How does a small helical protein grip a surface that mixes positive charges, polar amides and exposed backbone with a little nonpolar loop? Polar groups need partners that compensate for the water they lose, while proline and valine offer a place for hydrocarbon to settle. That is the problem posed by this site on the hypervirulence associated protein TUDOR domain-containing protein from Marasmiineae.

Target sequence: MSKNSDTETYTGNYQVGDHVEYHPVPGRALNTTEGEIVDVATSKEPVGPGGQKVNASPDDPRYVIRNDNTGKETGYREKHITGRAE

Starting binder, a 78-residue minibinder: SNPKEIEVEKYVNNPESMDKGLTIILSGAGGYDFSDKEIERNLVRLYKNMSEENQKKFIKMAKDHGVDLEAILKEYLQ

Backbone model:
Amino acid sequence: MSKNSDTETYTGNYQVGDHVEYHPVPGRALNTTEGEIVDVATSKEPVGPGGQKVNASPDDPRYVIRNDNTGKETGYREKHITGRAE
Amino acid sequence: SNPKEIEVEKYVNNPESMDKGLTIILSGAGGYDFSDKEIERNLVRLYKNMSEENQKKFIKMAKDHGVDLEAILKEYLQ
């Protein structure tokens, strides 16, 4: 059983420290922005300075991304991320 | 309006909580999971129901999140 092992922390392509391109409104490339992943939430927990709870799980994590323009930290599902901005 | 839309509307109608409401729409926080179509529709609906002063703030705040709300509105307000 490896549910508590590092290999099963969450299913996703990104990690803390990644600088990413993402779109807050999915499916609209014109609304792309950039930020840094500062945390990955894998359970139902508050994220960001606003303390809003997200319904995360290891199979559907939330990436807490600090927006480059405002410094705001918001949790996003992977579908919002278009790739690493490097 | 359904309960998640009513909750978000409460936040965005107060400038002090407007960003929280926007974050809920974009990220699905608060236990509500907005579909792609619901996100866009709610942004337009909330904009239409604001004072002119709050509309300007909402556009600027959306832009800070990387959302060109004016482009979205152009499609819905024409």
């Amino acid at each position: 059983m490896s549910k508590n092992s590092d290999t099963e922390t969450y299913t996703g392509n990104y990690q803390v420290g990644d600088h990413v391109e993402y779109h807050p409104v999915p499916g609209r490339a014109l609304n792309t922005t950039e930020g840094e992943i500062v945390d990955v939430a894998t359970s139902k927990e508050p994220v960001g300075p606003g303390g809003q709870k997200v319904n995360a799980s290891p199979d559907d994590p939330r990436y807490v991304i600090r927006n480059d323009n405002t410094g705001k930290e918001t949790g996003y599902r992977e579908k919002h991320i278009t790739g690493r901005a490097e | 309006s359904n309960p998640k839309e009513i909750e978000v509307e409460k936040y965005v109608n107060n400038p002090e909580s407007m960003d929280k409401g926007l974050t809920i729409i974009l990220s699905g926080a608060g236990g509500y999971d907005f579909s792609d179509k619901e996100i866009e529709r709610n942004l337009v609906r909330l904009y239409k129901n604001m004072s002119e002063e709050n509309q300007k703030k909402f556009i600027k705040m959306a832009k800070d999140h990387g959302v060109d709300l004016e482009a979205i509105l152009k499609e819905y307000l024409q």

Every structure and binding effect described here is predicted, and none is measured. Each trial edits the baseline, the best design so far, and edits carry forward only when they produce a new baseline.

## Trial 1: position 22

The edit p.Leu22Phe is predicted to be harmless. Neither side chain makes lasting contact with the target from this spot in the binder's first helix. Binder Leu26 picks up contact with target Tyr76, but the baseline stays.

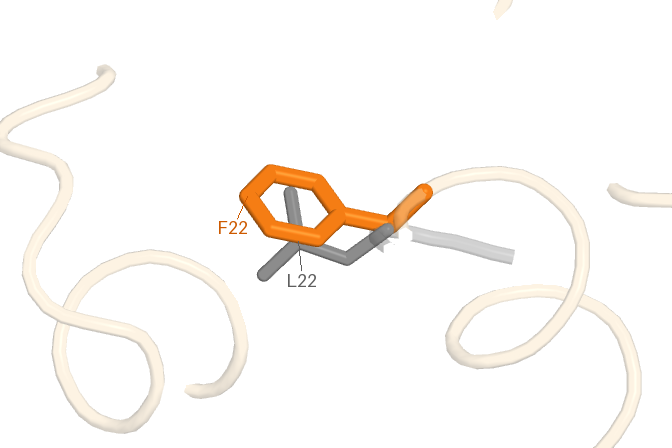
p.Leu22Phe, with no target residue near enough to draw; close-ups show old side chains in gray, new ones in orange and target residues in blue. Each close-up shows one of several predicted models, with close polar atoms joined by dashes; only those that persist from model to model count as bonds in the text.

## Trial 2: positions 20 and 43

With p.Lys20Val + p.Leu43Thr, predicted binding is weaker. In the baseline, binder Lys20 rests against target Gln52, and Leu43, in the second helix, grazes target Val25. The variant cannot be placed reliably. Both replacements are β-branched and may suit helices less well, but their effects cannot be separated.

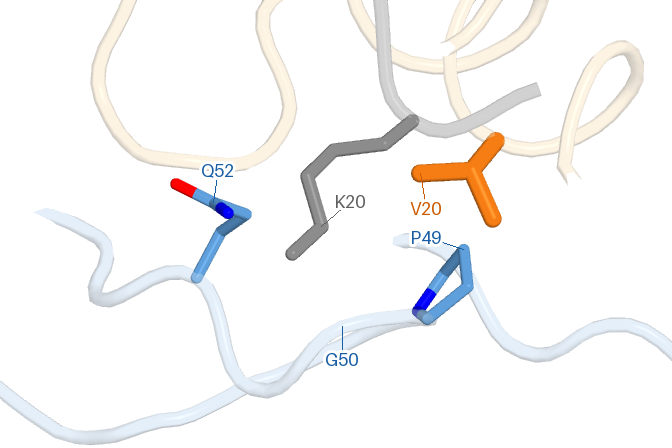
p.Lys20Val beside target Pro49, Gly50 and Gln52.

## Trial 3: positions 30 and 75

The pair p.Gly30Asp + p.Glu75Asp comes out ahead in the prediction and becomes the baseline. Binder loop residue Gly30 already hydrogen-bonds to target Lys53, backbone to backbone. Asp30 keeps that bond, adds a side-chain bond to the same backbone and leans on target Gln52, which also gains a hydrogen bond from binder Thr23.

In the fourth helix, the shorter Asp75 preserves the salt bridge to target Arg28. The extra contacts suggest that Asp30 helps, though it is not tested alone.

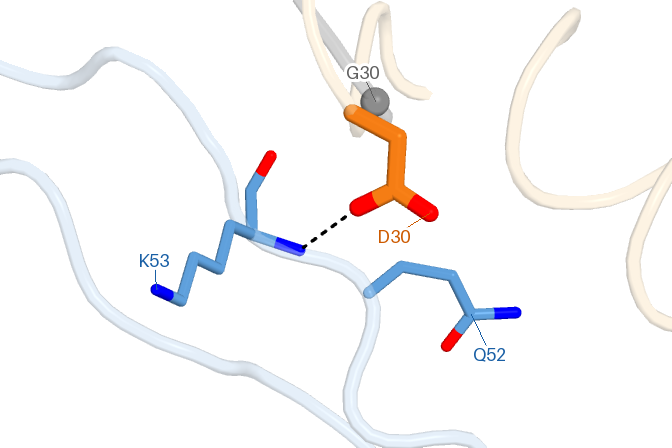
p.Gly30Asp with target Gln52 and Lys53.

## Trial 4: position 39

After p.Ile39Met, predicted binding is about the same. Ile39, in the binder's second helix, covers target Val25 and Pro26. Methionine keeps Pro26 and exchanges Val25 for His80, apparently an even trade, so isoleucine stays.

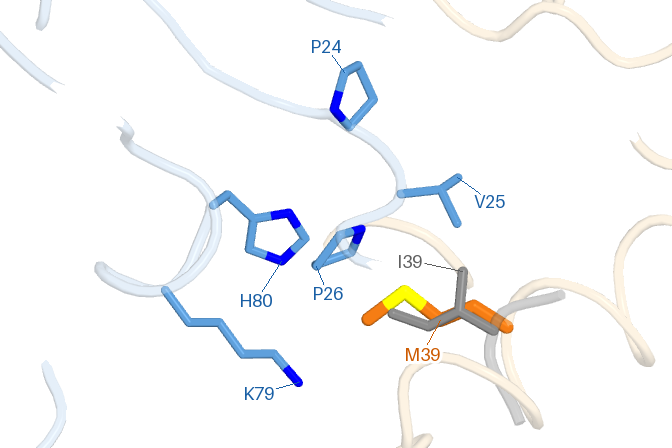
p.Ile39Met among target Pro24, Val25, Pro26, Lys79 and His80.

## Trial 5: positions 27 and 64

The modelled interface deteriorates sharply with p.Ser27Tyr + p.Asp64Asn. Binder Ser27, in the first helix, had a backbone hydrogen bond to target Arg62, while Asp64, in the third, lay against target Thr70. No dependable arrangement emerges for the variant. Tyrosine may be too bulky here, although the lost charge at 64 could also matter.

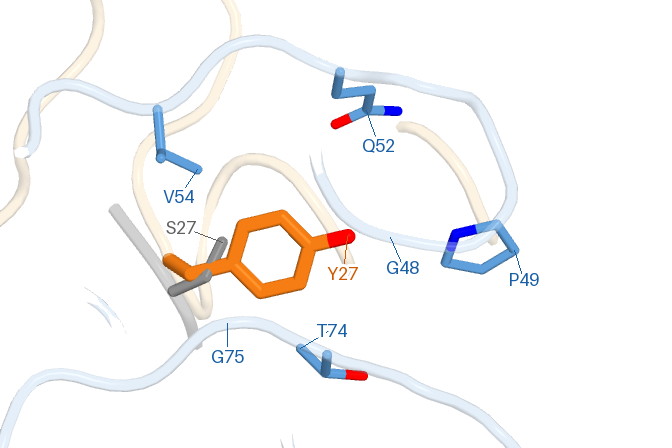
p.Ser27Tyr near target Pro49, Gln52, Val54, Thr74 and Gly75.

## Trial 6: position 29

On its own, p.Ala29Tyr underperforms in silico. The binder's small loop alanine nestles against target Gln52 and Val54, and with tyrosine the docking becomes uncertain. A rigid ring may be hard to accommodate against this strand.

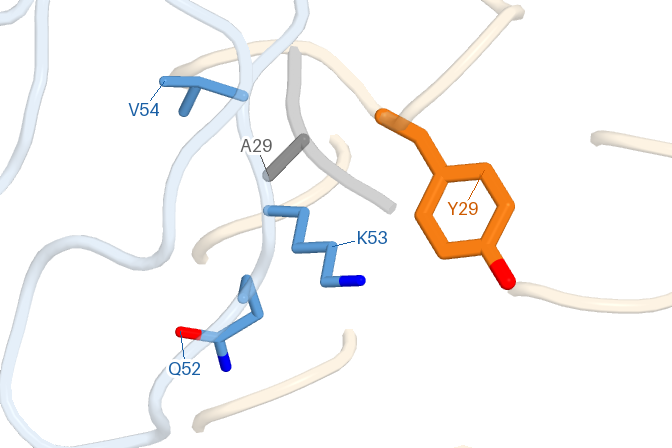
p.Ala29Tyr facing target Gln52, Lys53 and Val54.

## Trial 7: position 24

Predicted binding changes little with p.Ile24Ser. This residue in the binder's first helix swaps nonpolar contact with target Gln52 for a hydrogen bond. Glutamine offers both methylene groups and an amide, which may explain why either works. Ile24 is retained.

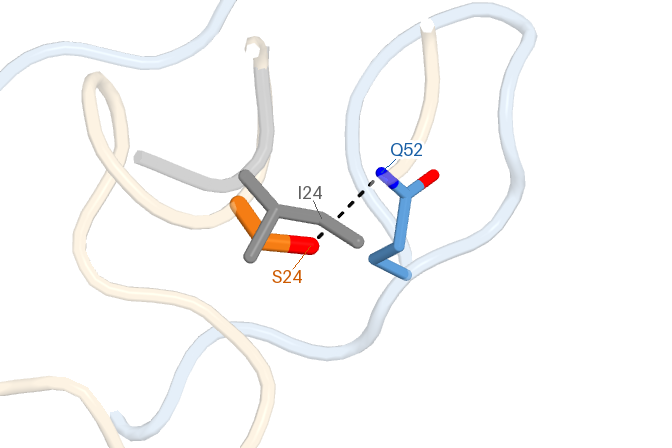
p.Ile24Ser next to target Gln52.

## Trial 8: position 68

With p.Asp68Pro, the modelled interface improves greatly, giving a new baseline. The binder's loop aspartate only brushed target Asn31, whereas proline sits against both Asn31 and Arg28. Its ring supplies nonpolar surface and probably stiffens the loop. The gain comes even though binder Leu26 loses a backbone hydrogen bond to target His80, and binder Asp64 leaves target Thr70.

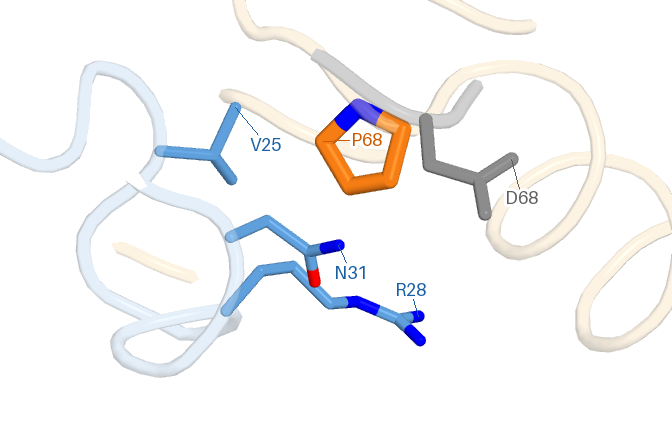
p.Asp68Pro with target Val25, Arg28 and Asn31.

## Trial 9: positions 20 and 40

Together, p.Lys20His + p.Glu40Leu fall far behind in the prediction. Binder Lys20 had touched target Gln52, and Glu40, in the second helix, had combined contact with target Val25 and a salt bridge to Arg28. The variant has no trustworthy placement. Leucine cannot pair with arginine's charge, a plausible cause that this trial alone cannot establish.

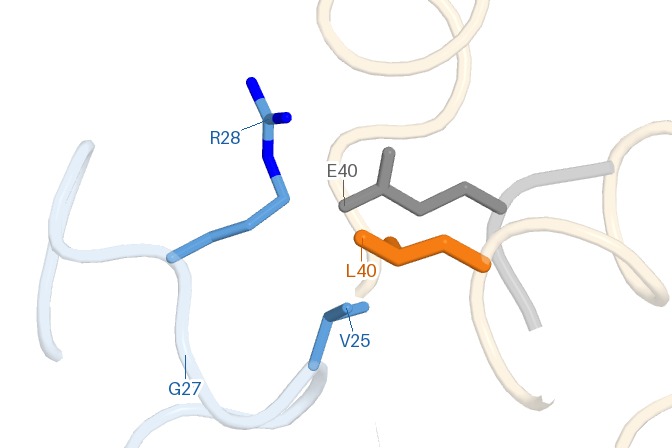
p.Glu40Leu near target Val25, Gly27 and Arg28.

## Trial 10: positions 20 and 75

The combination p.Lys20Gln + p.Asp75Arg is predicted to be very harmful. Binder Gln20 only skims target Gln52, and Arg75 replaces a salt bridge with a positive charge beside target Arg28. Binder Pro68 and Ile72 also lose their hold on that arginine. Repulsion is the likely explanation, though the edits are not separated.

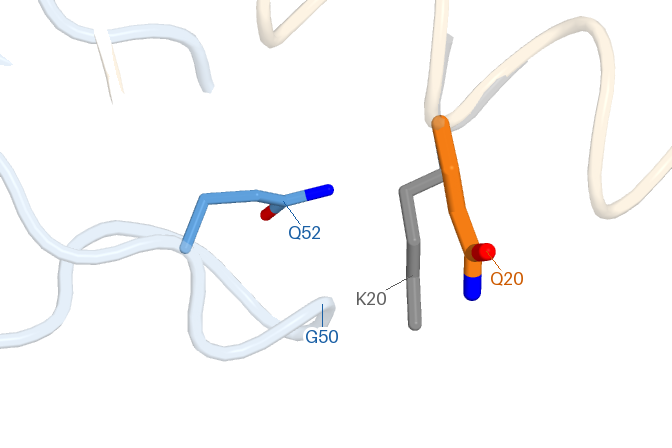
p.Lys20Gln beside target Gly50 and Gln52.

## Trial 11: position 20

Alone, p.Lys20His is predicted to be harmless, and the baseline stands. Histidine maintains the contact with target Gln52 and reaches Gly50 too. This points to p.Glu40Leu as the problem in trial 9, by itself or in combination with histidine.

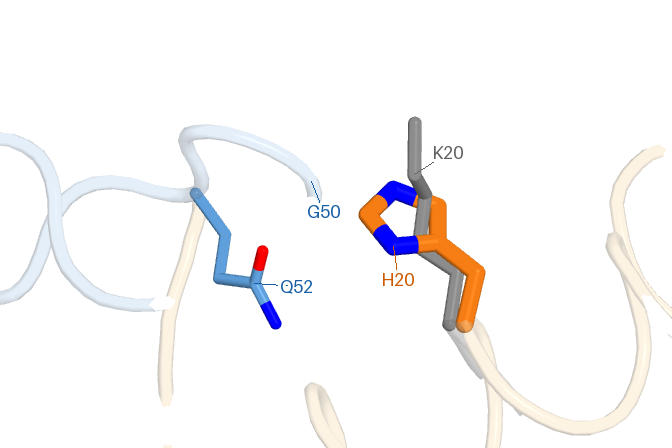
p.Lys20His with target Gly50 and Gln52.

## Trial 12: positions 20 and 75

The prediction is roughly level for p.Lys20Asn + p.Asp75Ser, so neither is kept. Binder Asn20 trades lysine's contact with target Gln52 for glancing touches on Pro49, Gly50 and Gln52. Ser75 hydrogen-bonds to target Arg28 in place of the salt bridge, suggesting that a neutral polar partner can suffice.

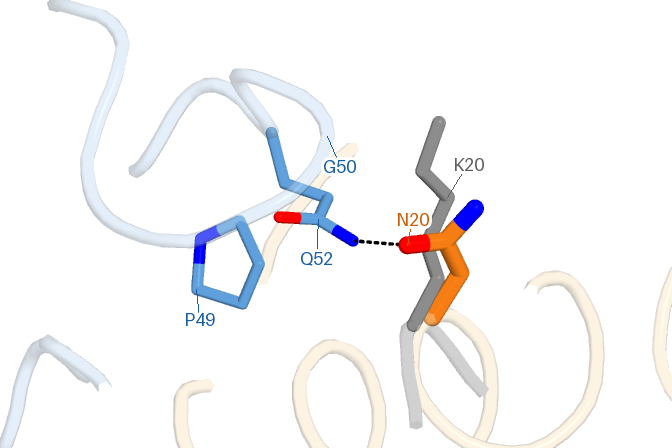
p.Lys20Asn near target Pro49, Gly50 and Gln52.

## Trial 13: positions 36 and 66

Predicted binding is much weaker with p.Asp36Leu + p.Gly66Asp. In the binder's second helix, Leu36 still meets target Pro26 and Lys79 but gives up the salt bridge to Lys79, and binder Ile39 slips off Pro26.

Binder loop residue 66, previously making only faint contact, now hydrogen-bonds to target Thr33, Asn67 and Asn69, and new bonds form around binder Ser27 and Gly28. These gains may fail to offset the lost charge pair or the loss of glycine's backbone freedom.

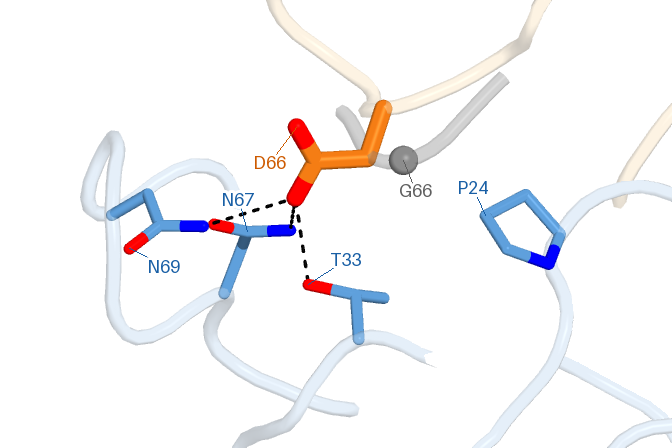
p.Gly66Asp among target Pro24, Thr33, Asn67 and Asn69.

## Trial 14: position 29

The edit p.Ala29Arg underperforms badly in silico. Arginine abandons alanine's contact with target Gln52 and merely grazes Glu73. Binder Lys20, Thr23 and Ile24 all lose Gln52 as well, so the disruption spreads along the first helix.

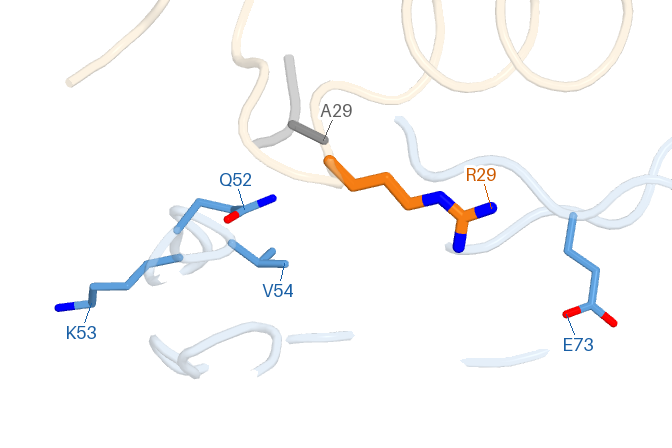
p.Ala29Arg with target Gln52, Lys53, Val54 and Glu73.

## Trial 15: positions 20 and 29

With p.Lys20Ser + p.Ala29Lys, predicted binding holds about steady, and the baseline remains. Binder Ser20 leaves target Gln52, Lys29 brushes Gln52 and Lys53, and Thr23 and Asp30 lose contacts with that strand.

In exchange, binder Gly31 bonds to the target Lys53 backbone, Asp33 pairs with target Arg62, and Asp64 bonds to target Asn69. This rearrangement may compensate, so length or positive charge alone cannot explain arginine's result at 29.

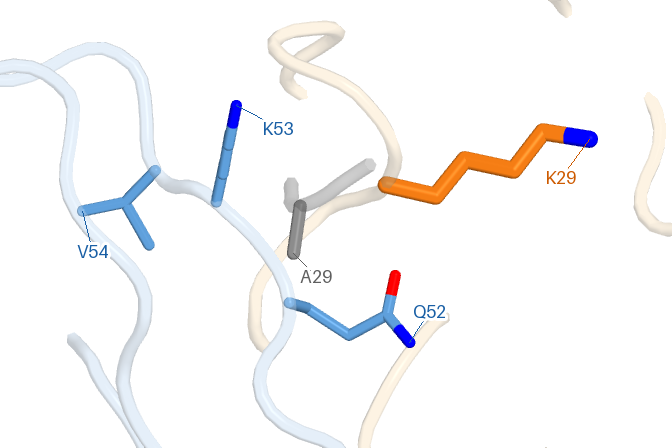
p.Ala29Lys beside target Gln52, Lys53 and Val54.

## Trial 16: positions 33 and 65

The pair p.Asp33Asn + p.His65Glu is predicted to be helpful and becomes the baseline. Binder loop residue 33 surrenders its salt bridge to target Arg77, leaving a slight touch. In the third helix, His65 had rested on target Thr70 and Lys72; Glu65 keeps the Lys72 contact and adds a salt bridge. Binder Thr23 also switches its hydrogen bond from target Gln52 to Lys72. Better pairing around this lysine may drive the gain, though neither edit is isolated.

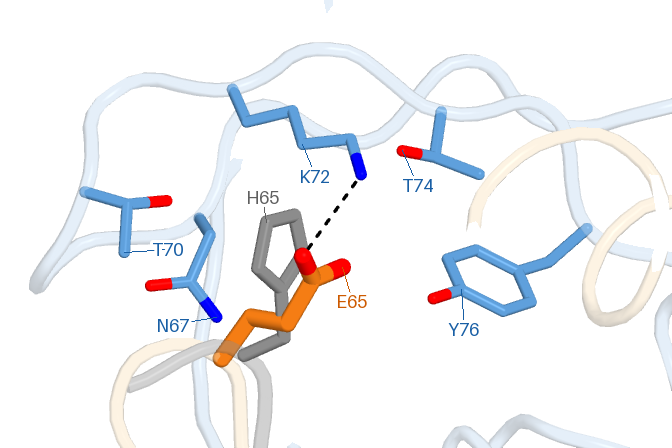
p.His65Glu among target Asn67, Thr70, Lys72, Thr74 and Tyr76.

## What this target wants

The best design carries p.Gly30Asp + p.Asp33Asn + p.Asp64Asp's neighbor p.His65Glu + p.Asp68Pro + p.Glu75Asp. It comes out far ahead of the start in the prediction, with a confidently modelled interface.

Final binder: SNPKEIEVEKYVNNPESMDKGLTIILSGADGYNFSDKEIERNLVRLYKNMSEENQKKFIKMAKDEGVPLEAILKDYLQ

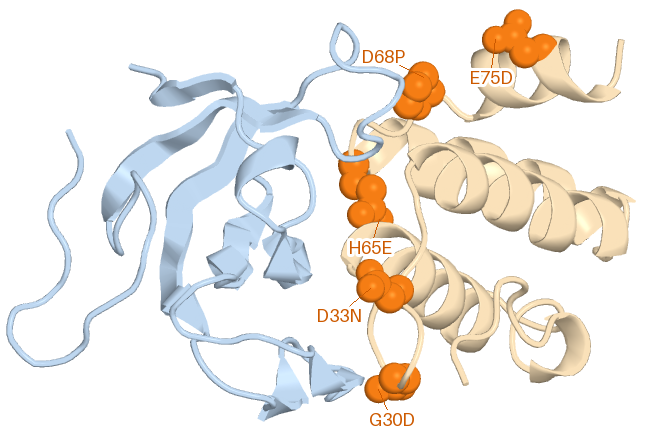
The final complex, with the target pale blue, the binder pale orange and side chains that differ from the start as orange spheres.

The predictions favor acidic partners for several target charges: binder Asp19 and Glu65 for Lys72, Asp36 for Lys79, and Glu40 and Asp75 for Arg28. Serine appears acceptable at 75, and the bridge from position 33 seems dispensable.

They also favor nonpolar cover from binder Leu26, Ile39, Val67 and Ile72 over target Pro24, Val25 and Pro26, with Pro68 against Arg28 and Asn31 as the clearest single gain. Along the target's Gln52 and Lys53, they favor a small Ala29 and a hydrogen-bonding Asp30, while binder positions 20 and 24 allow some variety.

They disfavor tyrosine or arginine at binder position 29. With less certainty, because the edits came in pairs, they also argue against leucine at 36 or 40, positive charge at 75, tyrosine at 27 and aspartate at 66.